A binder for this site on YtxJ, a bacterial redox-active protein of the bacillithiol system, faces a mixed chemical problem. Proline, isoleucine and phenylalanine side chains offer a nonpolar surface, but around them lie histidines, charged groups and loops with exposed backbone. Covering the greasy part can drive association, whereas covering a polar group is costly unless the binder replaces the hydrogen bonds it had with water.

The target sequence: MNKLQSVEDLAEALHESIERPILLFKHSLTCPISTRALNELQSYLEHADSRISYKLITVQTARGVSDEAASKLRLTHQSPQAILVRNGREVWSASHFDITASALAEAIRRAVG

The starting design, a 63-residue minibinder that meets the target with two helices: PSERERAREIFRIILESMRRFLERVANGEGADREEDEEELEDILQAFRQFLRKRLEALRRAAQ

Co-folded model of the target and the binder:
Amino acid sequence: MNKLQSVEDLAEALHESIERPILLFKHSLTCPISTRALNELQSYLEHADSRISYKLITVQTARGVSDEAASKLRLTHQSPQAILVRNGREVWSASHFDITASALAEAIRRAVG
Amino acid sequence: PSERERAREIFRIILESMRRFLERVANGEGADREEDEEELEDILQAFRQFLRKRLEALRRAAQ
């Protein structure tokens, strides 16, 4: 899973989404709500679909990246938030307790099928 | 786990998040102001999402 640490990293990820879907995952350090969502993502990643790329945004250390993603995708910021992107556009998202391993698997399966 | 058990678990996580946040702020151990306000908003949004789902479940049970 690749960490996005600059606005340039985000631009490269959005450009990549033209060729293959990407999953952006926003999370906050030390927050139990984000920790639970990250555990759900990690559970999904045990059998991750290799046809998409997985990108991590840690809000506390990459606030500019988080703000730019919300702006470019026209999506209200939430943390934790999972965003599936294709052709530079959001095609699915979930926040807080809607982020589960099964929801991720279903959304990703639909995006690559 | 039943729907009620899952709801109780989610509620406990929200409360723990609020408790930890308030303890940090009360002890003067908060991050900068913008980070604290952002964390508070995240917890409140999660709680709002939780409450909306509980109201939906209650309405379904009443029909």

All structures here are models, and every shift in binding comes from calculation, not from experiment. Each variant is built on and compared with the best design so far, called the incumbent. Substitutions are always in the binder, and the residues they touch belong to the target.

The first variant changes glutamine 49 to tyrosine. In the binder's second helix, Gln49 hydrogen-bonds to the target's Ser95 and Asp98 and to the backbone of Ser95 and Phe97. Computed binding goes down sharply, and the model cannot place the binder with confidence. A bulky ring probably cannot stand in for an amide that both donates and accepts hydrogen bonds.

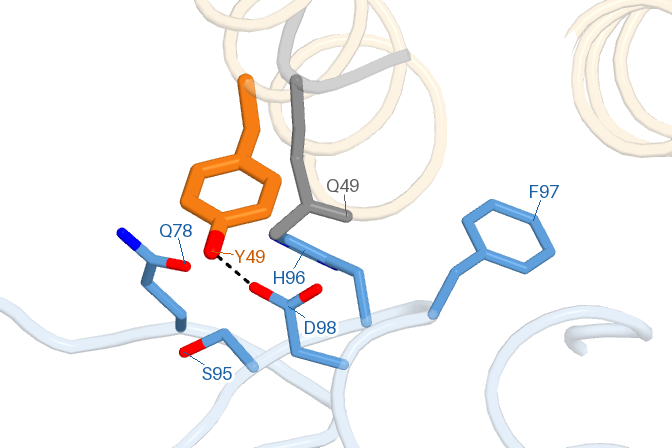
Glutamine 49 to tyrosine, with the old side chain in gray, the new one in orange, and the target's Gln78, Ser95, His96, Phe97 and Asp98 in blue. Here and below, any dashes link polar atoms that lie close in one sampled model; a bond that most other predictions lack is treated as absent in the text.

Next come isoleucine 10 to phenylalanine and aspartate 32 to glutamine. Ile10, in the first helix, rests on the target's Phe97, while the binder's loop residue Asp32 only grazes Arg63. Predicted binding is essentially unchanged, so neither is kept. Phe10 reaches Arg36 as well as Phe97, and Gln32 finds no lasting partner. The wider contact brings no evident net benefit.

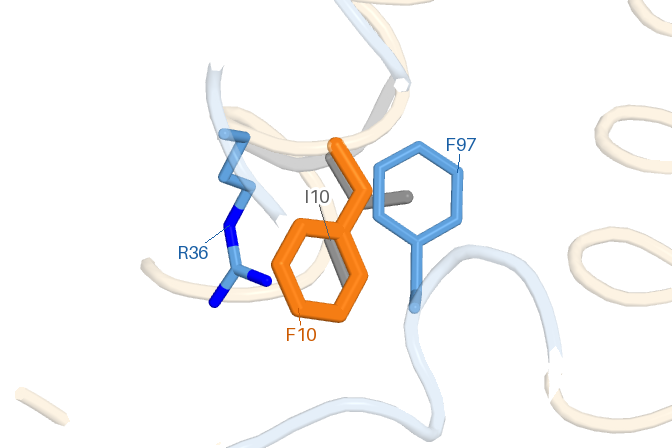
Isoleucine 10 to phenylalanine, with the target's Arg36 and Phe97.

Isoleucine 43 to threonine is paired with alanine 46 to leucine, both in the second helix. Ile43 brushes the target's Ile33, and Ala46 sits against Ile33 and His96. The variant underperforms in silico. Thr43 makes no stable contact, Leu46 lies on His96 and Phe97, and the binder's Gln49 loses its bonds to the target backbone and Asp98. The larger leucine may prop the helix away, though the pairing leaves the cause open.

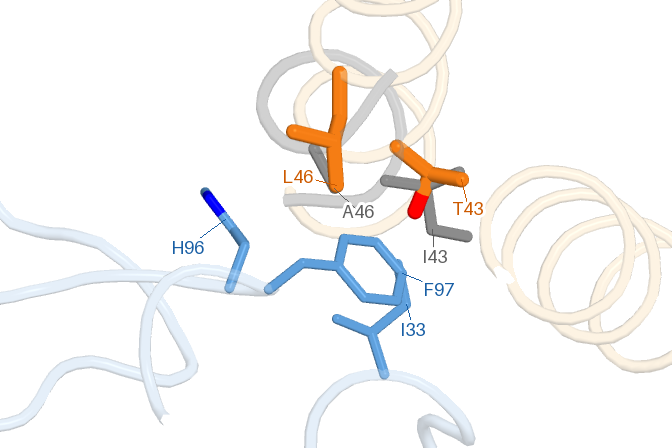
Alanine 46 to leucine and isoleucine 43 to threonine, with the target's Ile33, His96 and Phe97.

In the first helix, where Arg20 lies against the target's Pro32, the next substitution is arginine 20 to leucine. It is predicted to strengthen binding, and this variant becomes the incumbent. Leu20 keeps the contact, plausibly because a compact hydrocarbon suits the proline ring better than a long, charged chain. Elsewhere, the binder's Glu38 gains a hydrogen bond to His77, although its Arg6 now approaches the like-charged Arg36.

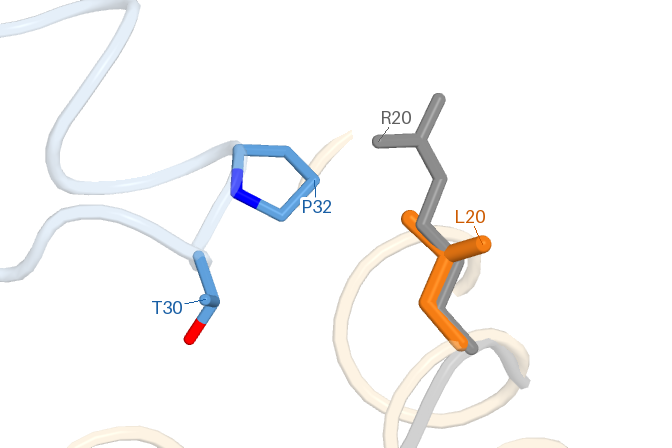
Arginine 20 to leucine, with the target's Thr30 and Pro32.

The following variant combines glutamate 16 to aspartate with alanine 46 to tyrosine. In the incumbent, Glu16 leans on the target's Pro32, and Ala46 on Ile33 and His96. Together they are expected to reduce affinity greatly. Asp16 hardly reaches Pro32, and Tyr46 trades Ile33 for Phe97. New hydrogen bonds form to Thr30 and His96, but the binder's Gln49 lets go of Ser95. Crowding at position 46 is again a suspect.

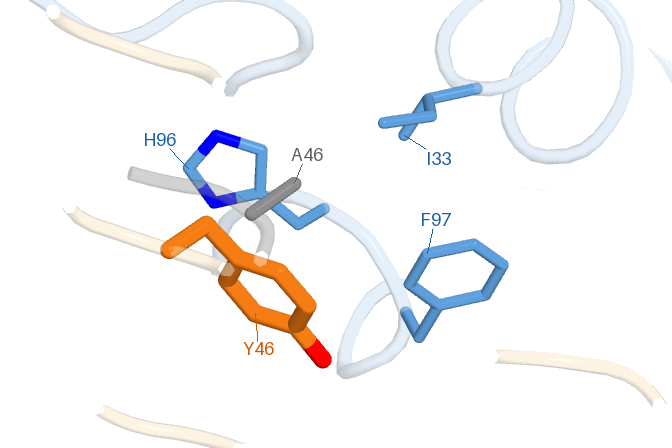
Alanine 46 to tyrosine, with the target's Ile33, His96 and Phe97.

Glutamate 16 to valine is then tried with lysine 53 to glutamate. Glu16 touches the target's Pro32, while Lys53, in the second helix, forms a salt bridge with Asp98. Computed binding goes down. Val16 only skims the proline, and Glu53 puts a negative charge beside Asp98. Turning attraction into repulsion is a likely cost, although two things have changed at once.

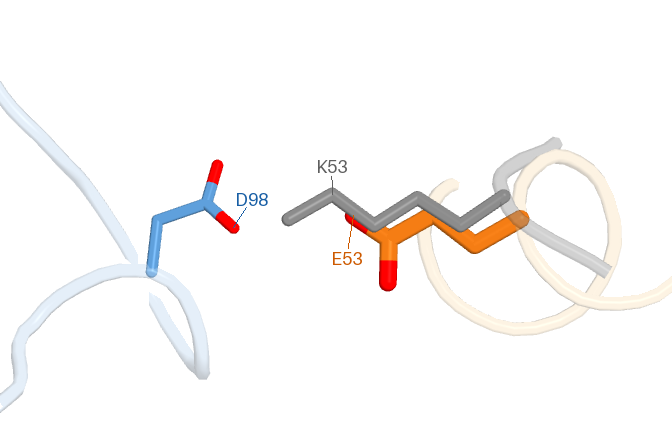
Lysine 53 to glutamate, with the target's Asp98.

Another variant carries leucine 20 to methionine and glutamate 34 to valine. Leu20 covers the target's Pro32, and Glu34, in the second helix, pairs with Arg63. The combination is predicted to diminish binding. Met20 still meets Pro32, but Val34 has no steady partner, and hydrogen bonds to His77 and to the backbone of Ser95 and Phe97 disappear. Either the lost salt bridge or the more flexible methionine could be responsible.

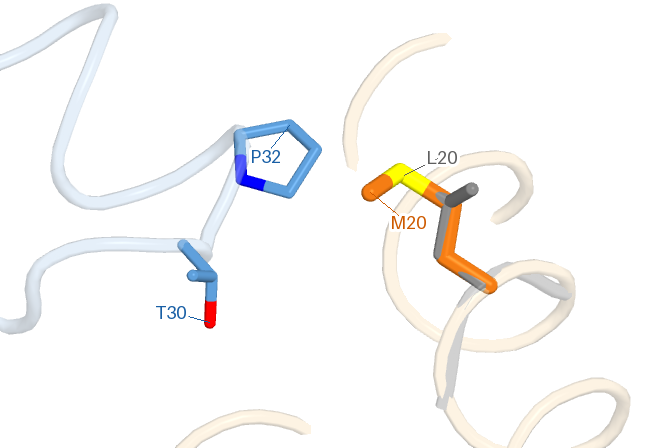
Leucine 20 to methionine, with the target's Thr30 and Pro32.

Serine 17 to proline alters a small residue of the first helix that nestles against the target's Pro32 and Ile33. The variant underperforms badly in silico, and no reliable binding arrangement emerges. Proline lacks the backbone NH that a helix needs, so it probably distorts this one just where it meets the target.

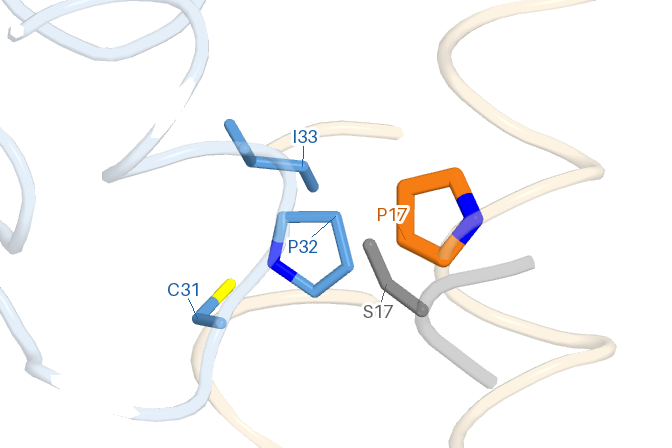
Serine 17 to proline, with the target's Cys31, Pro32 and Ile33.

One turn away, Ile13 contacts the target's Pro32, Ile33, Arg36 and Phe97, and the substitution is isoleucine 13 to phenylalanine. Predicted binding falls steeply. Phe13 misses Ile33, as does the binder's Ala46 now, and Gln49 loses its hold on the target backbone. Shape seems to matter as well as hydrophobicity, with a flat ring fitting poorly where a branched chain sat.

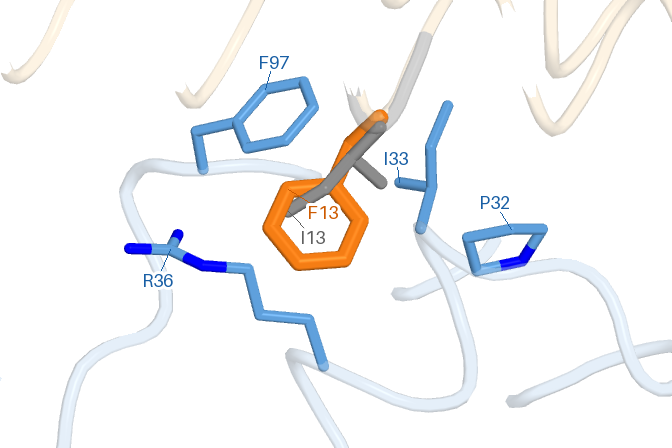
Isoleucine 13 to phenylalanine, with the target's Pro32, Ile33, Arg36 and Phe97.

Glutamine 49 to leucine revisits the residue that hydrogen-bonds to the target's Ser95, Phe97 and Asp98. This is predicted to weaken binding. Leu49 makes only glancing contact with Ser95 and His96. Since leucine is close to glutamine in size, the result suggests that the amide's hydrogen bonds matter, and that bulk is not the whole explanation for the tyrosine result.

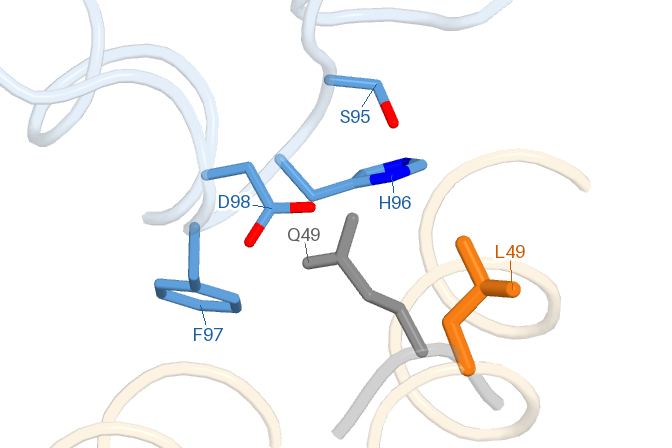
Glutamine 49 to leucine, with the target's Ser95, His96, Phe97 and Asp98.

Glutamate 16 to valine now appears alone, replacing the side chain that leans on the target's Pro32. Computed binding stays about level, and the incumbent stands. Val16 scarcely touches the proline, so that contact looks dispensable. This also points to the charge reversal at position 53 as the cause of the earlier pair's decline.

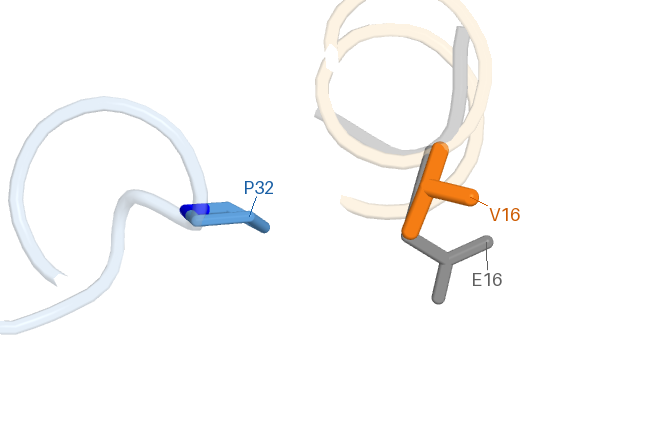
Glutamate 16 to valine, with the target's Pro32.

Glutamine 45 to leucine changes a second-helix residue that just brushes the target's His96. The variant performs much like the incumbent in silico and is not kept. Leu45 settles against Gln78 and His96, and the binder's Asp42 gains a hydrogen bond to His96, but bonds to His77 and the Ser95 backbone are lost. The gains and losses may simply cancel.

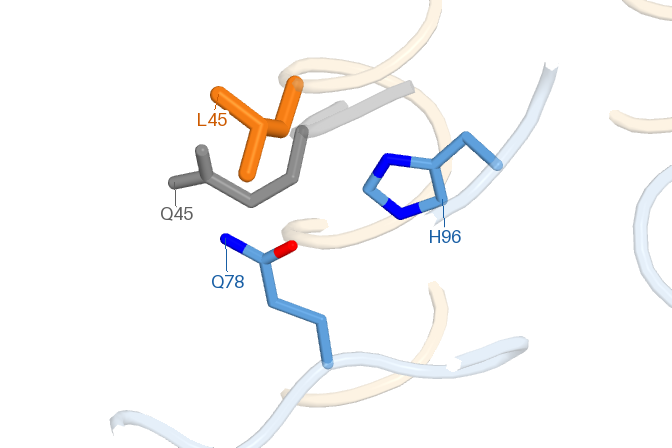
Glutamine 45 to leucine, with the target's Gln78 and His96.

Next is glutamate 38 to tryptophan. In the second helix, Glu38 makes a salt bridge with the target's Arg63 and a hydrogen bond with His77, while lying near the like-charged Asp67. A large drop in affinity is predicted. Trp38 lies against Arg63 without either polar interaction, and the binder's Gln49 loses its backbone bonds. This polar region apparently has little use for a big aromatic ring.

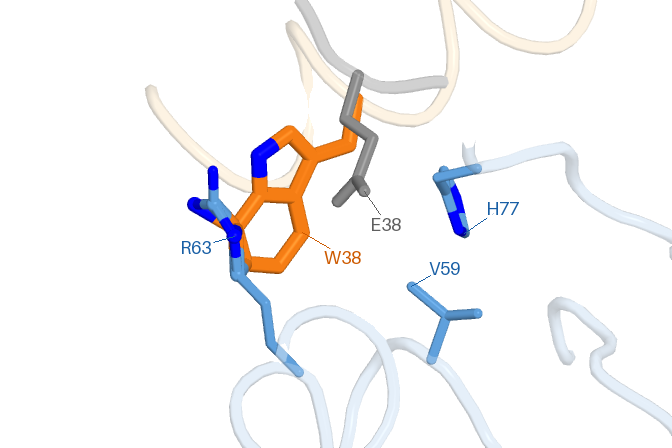
Glutamate 38 to tryptophan, with the target's Val59, Arg63 and His77.

Isoleucine 10 to asparagine puts a polar side chain where the binder rests on the target's Phe97. Computed binding goes up, making this the new incumbent. Asn10 still touches Phe97. The binder's Ser17 gains a hydrogen bond to the Ile33 backbone, Gln45 closes on His96, and Arg6 leaves Arg36, although Glu34 loses its salt bridge and Gln49 a bond to Ser95. The local contact does not explain the gain, which may reflect a small reseating of the binder.

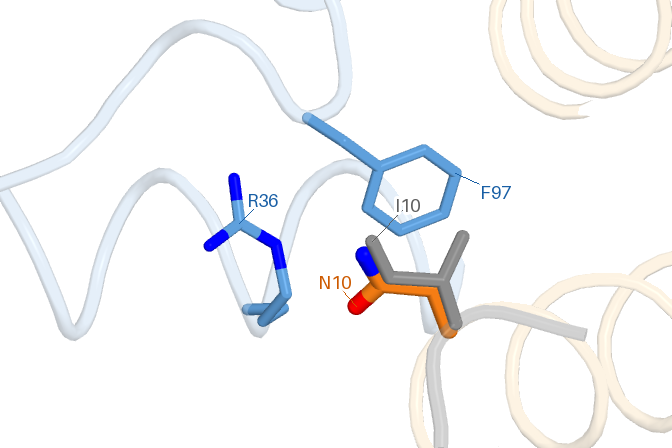
Isoleucine 10 to asparagine, with the target's Arg36 and Phe97.

Asparagine 10 to serine shortens that same neighbor of the target's Phe97. The change is expected to reduce affinity. Ser10 remains against the ring, but the binder's Gln45 no longer presses on His96. Polarity alone is apparently not enough, and the contacts leave the preference for asparagine largely unexplained.

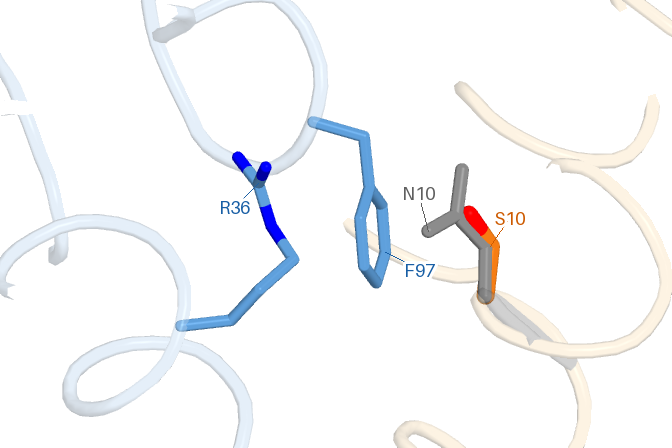
Asparagine 10 to serine, with the target's Arg36 and Phe97.

Alanine 46 to leucine returns on its own, at the methyl group facing the target's Ile33 and His96. It is predicted to diminish binding severely. Leu46 touches both and adds Phe97, yet the binder's Ser17 loses its bond to the Ile33 backbone, Asp42 its packing on Ser79, and Gln45 its packing on His96. A larger residue here seems to act as a wedge, gaining local contact at the expense of its neighbors.

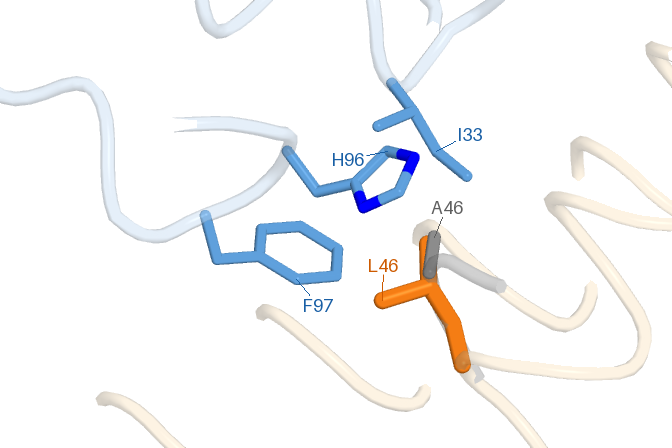
Alanine 46 to leucine, with the target's Ile33, His96 and Phe97.

Arginine 24 to proline comes with glutamate 38 to serine. Arg24, in the first helix, lightly touches the target's Thr30, while Glu38 pairs with Arg63, rests on His77 and lies near Asp67. This variant underperforms in silico. Pro24 has no persistent contact, Ser38 barely reaches Arg63, and hydrogen bonds to the backbone of Ile33 and Ser79 vanish. A disturbed helix, the missing carboxylate, or both may be to blame.

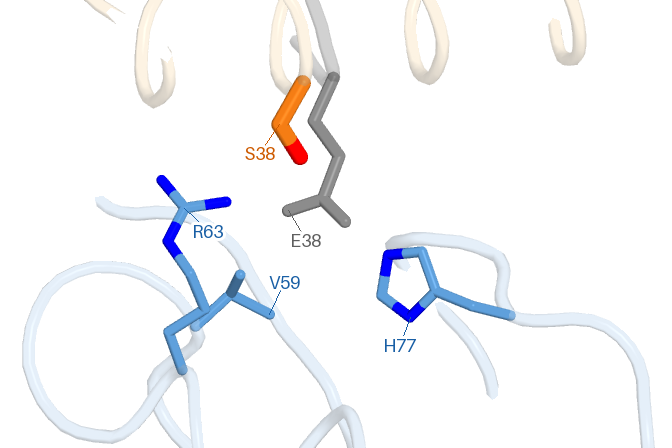
Glutamate 38 to serine, with the target's Val59, Arg63 and His77.

Isoleucine 13 to histidine is combined with glutamate 35 to valine. Ile13 sits among the target's Pro32, Ile33, Arg36 and Phe97, and Glu35, in the second helix, is salt-bridged to Arg63. Computed binding goes down by a wide margin. His13 retains only Arg36, and Val35 touches Arg63 with no charge to offer. Either loss could matter, though the phenylalanine result already suggests that position 13 takes rings poorly.

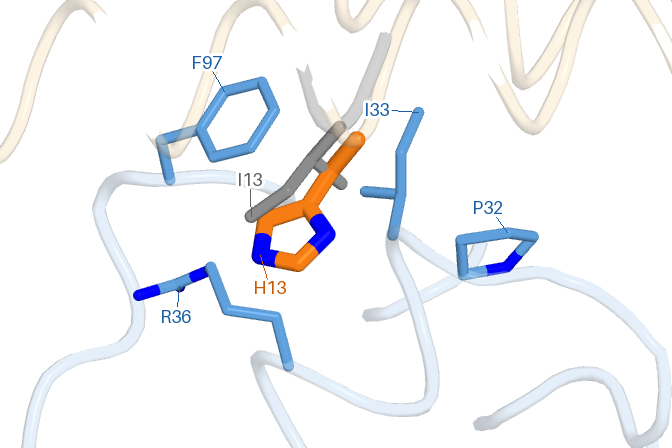
Isoleucine 13 to histidine, with the target's Pro32, Ile33, Arg36 and Phe97.

Glutamate 38 to aspartate is joined by aspartate 42 to glutamine, one turn along the second helix. Glu38 lies by the target's Arg63, Asp67 and His77, and Asp42 touches Ser79 and hydrogen-bonds to its backbone. The pair is predicted to boost binding, and both substitutions are kept. Asp38 hydrogen-bonds to His77 and withdraws from Arg63 and Asp67, while the binder's Glu34 regains its salt bridge with Arg63, albeit near Asp67. Gln42 keeps the Ser79 interactions, adds packing on Gln78 and bonds to His96. Their lengths may suit these loops better, but neither can be credited separately.

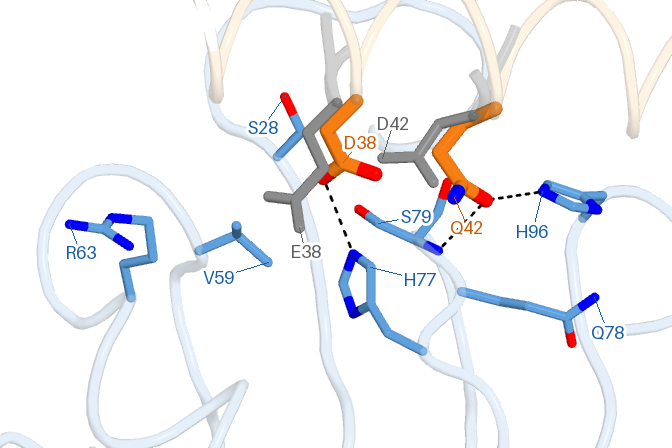
Aspartate 42 to glutamine and glutamate 38 to aspartate, with the target's Arg63, His77, Gln78, Ser79 and His96 among the residues drawn.

That variant is the best overall, carrying Asn10, Leu20, Asp38 and Gln42. It far outperforms the starting design in silico, and its interface is modelled with confidence.

The final sequence: PSERERARENFRIILESMRLFLERVANGEGADREEDEDELEQILQAFRQFLRKRLEALRRAAQ

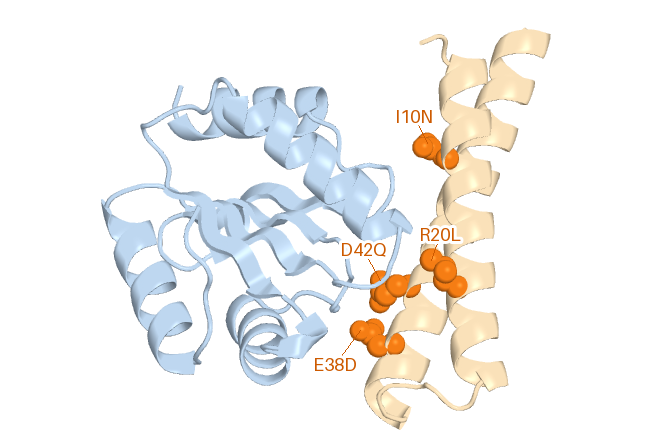
The whole final complex, with the target in pale blue, the binder in pale orange, and side chains that differ from the start as orange spheres.

For the nonpolar patch formed by the target's Pro32, Ile33 and Phe97, the predictions favor a close fit over added bulk. On the binder, that means branched Ile13 at the center, Ile14 against Phe97, Leu20 over Pro32, and small residues at Ser17 and Ala46. Asparagine is the preferred residue among those tried at position 10, for reasons that remain unclear.

Around that patch, the predictions favor matched polar partners. The binder's Gln49 bonds to the backbone of the target's Ser95 and Phe97, and Lys53 complements Asp98. Asp38 and Gln42 together engage His77, Gln78, Ser79 and His96, with an acidic side chain nearby for Arg63. Positions 16 and 45 appear more forgiving. The models argue against rings at 13, larger residues at 46, proline at 17, tryptophan at 38, a negative charge at 53, and giving up the amide at 49.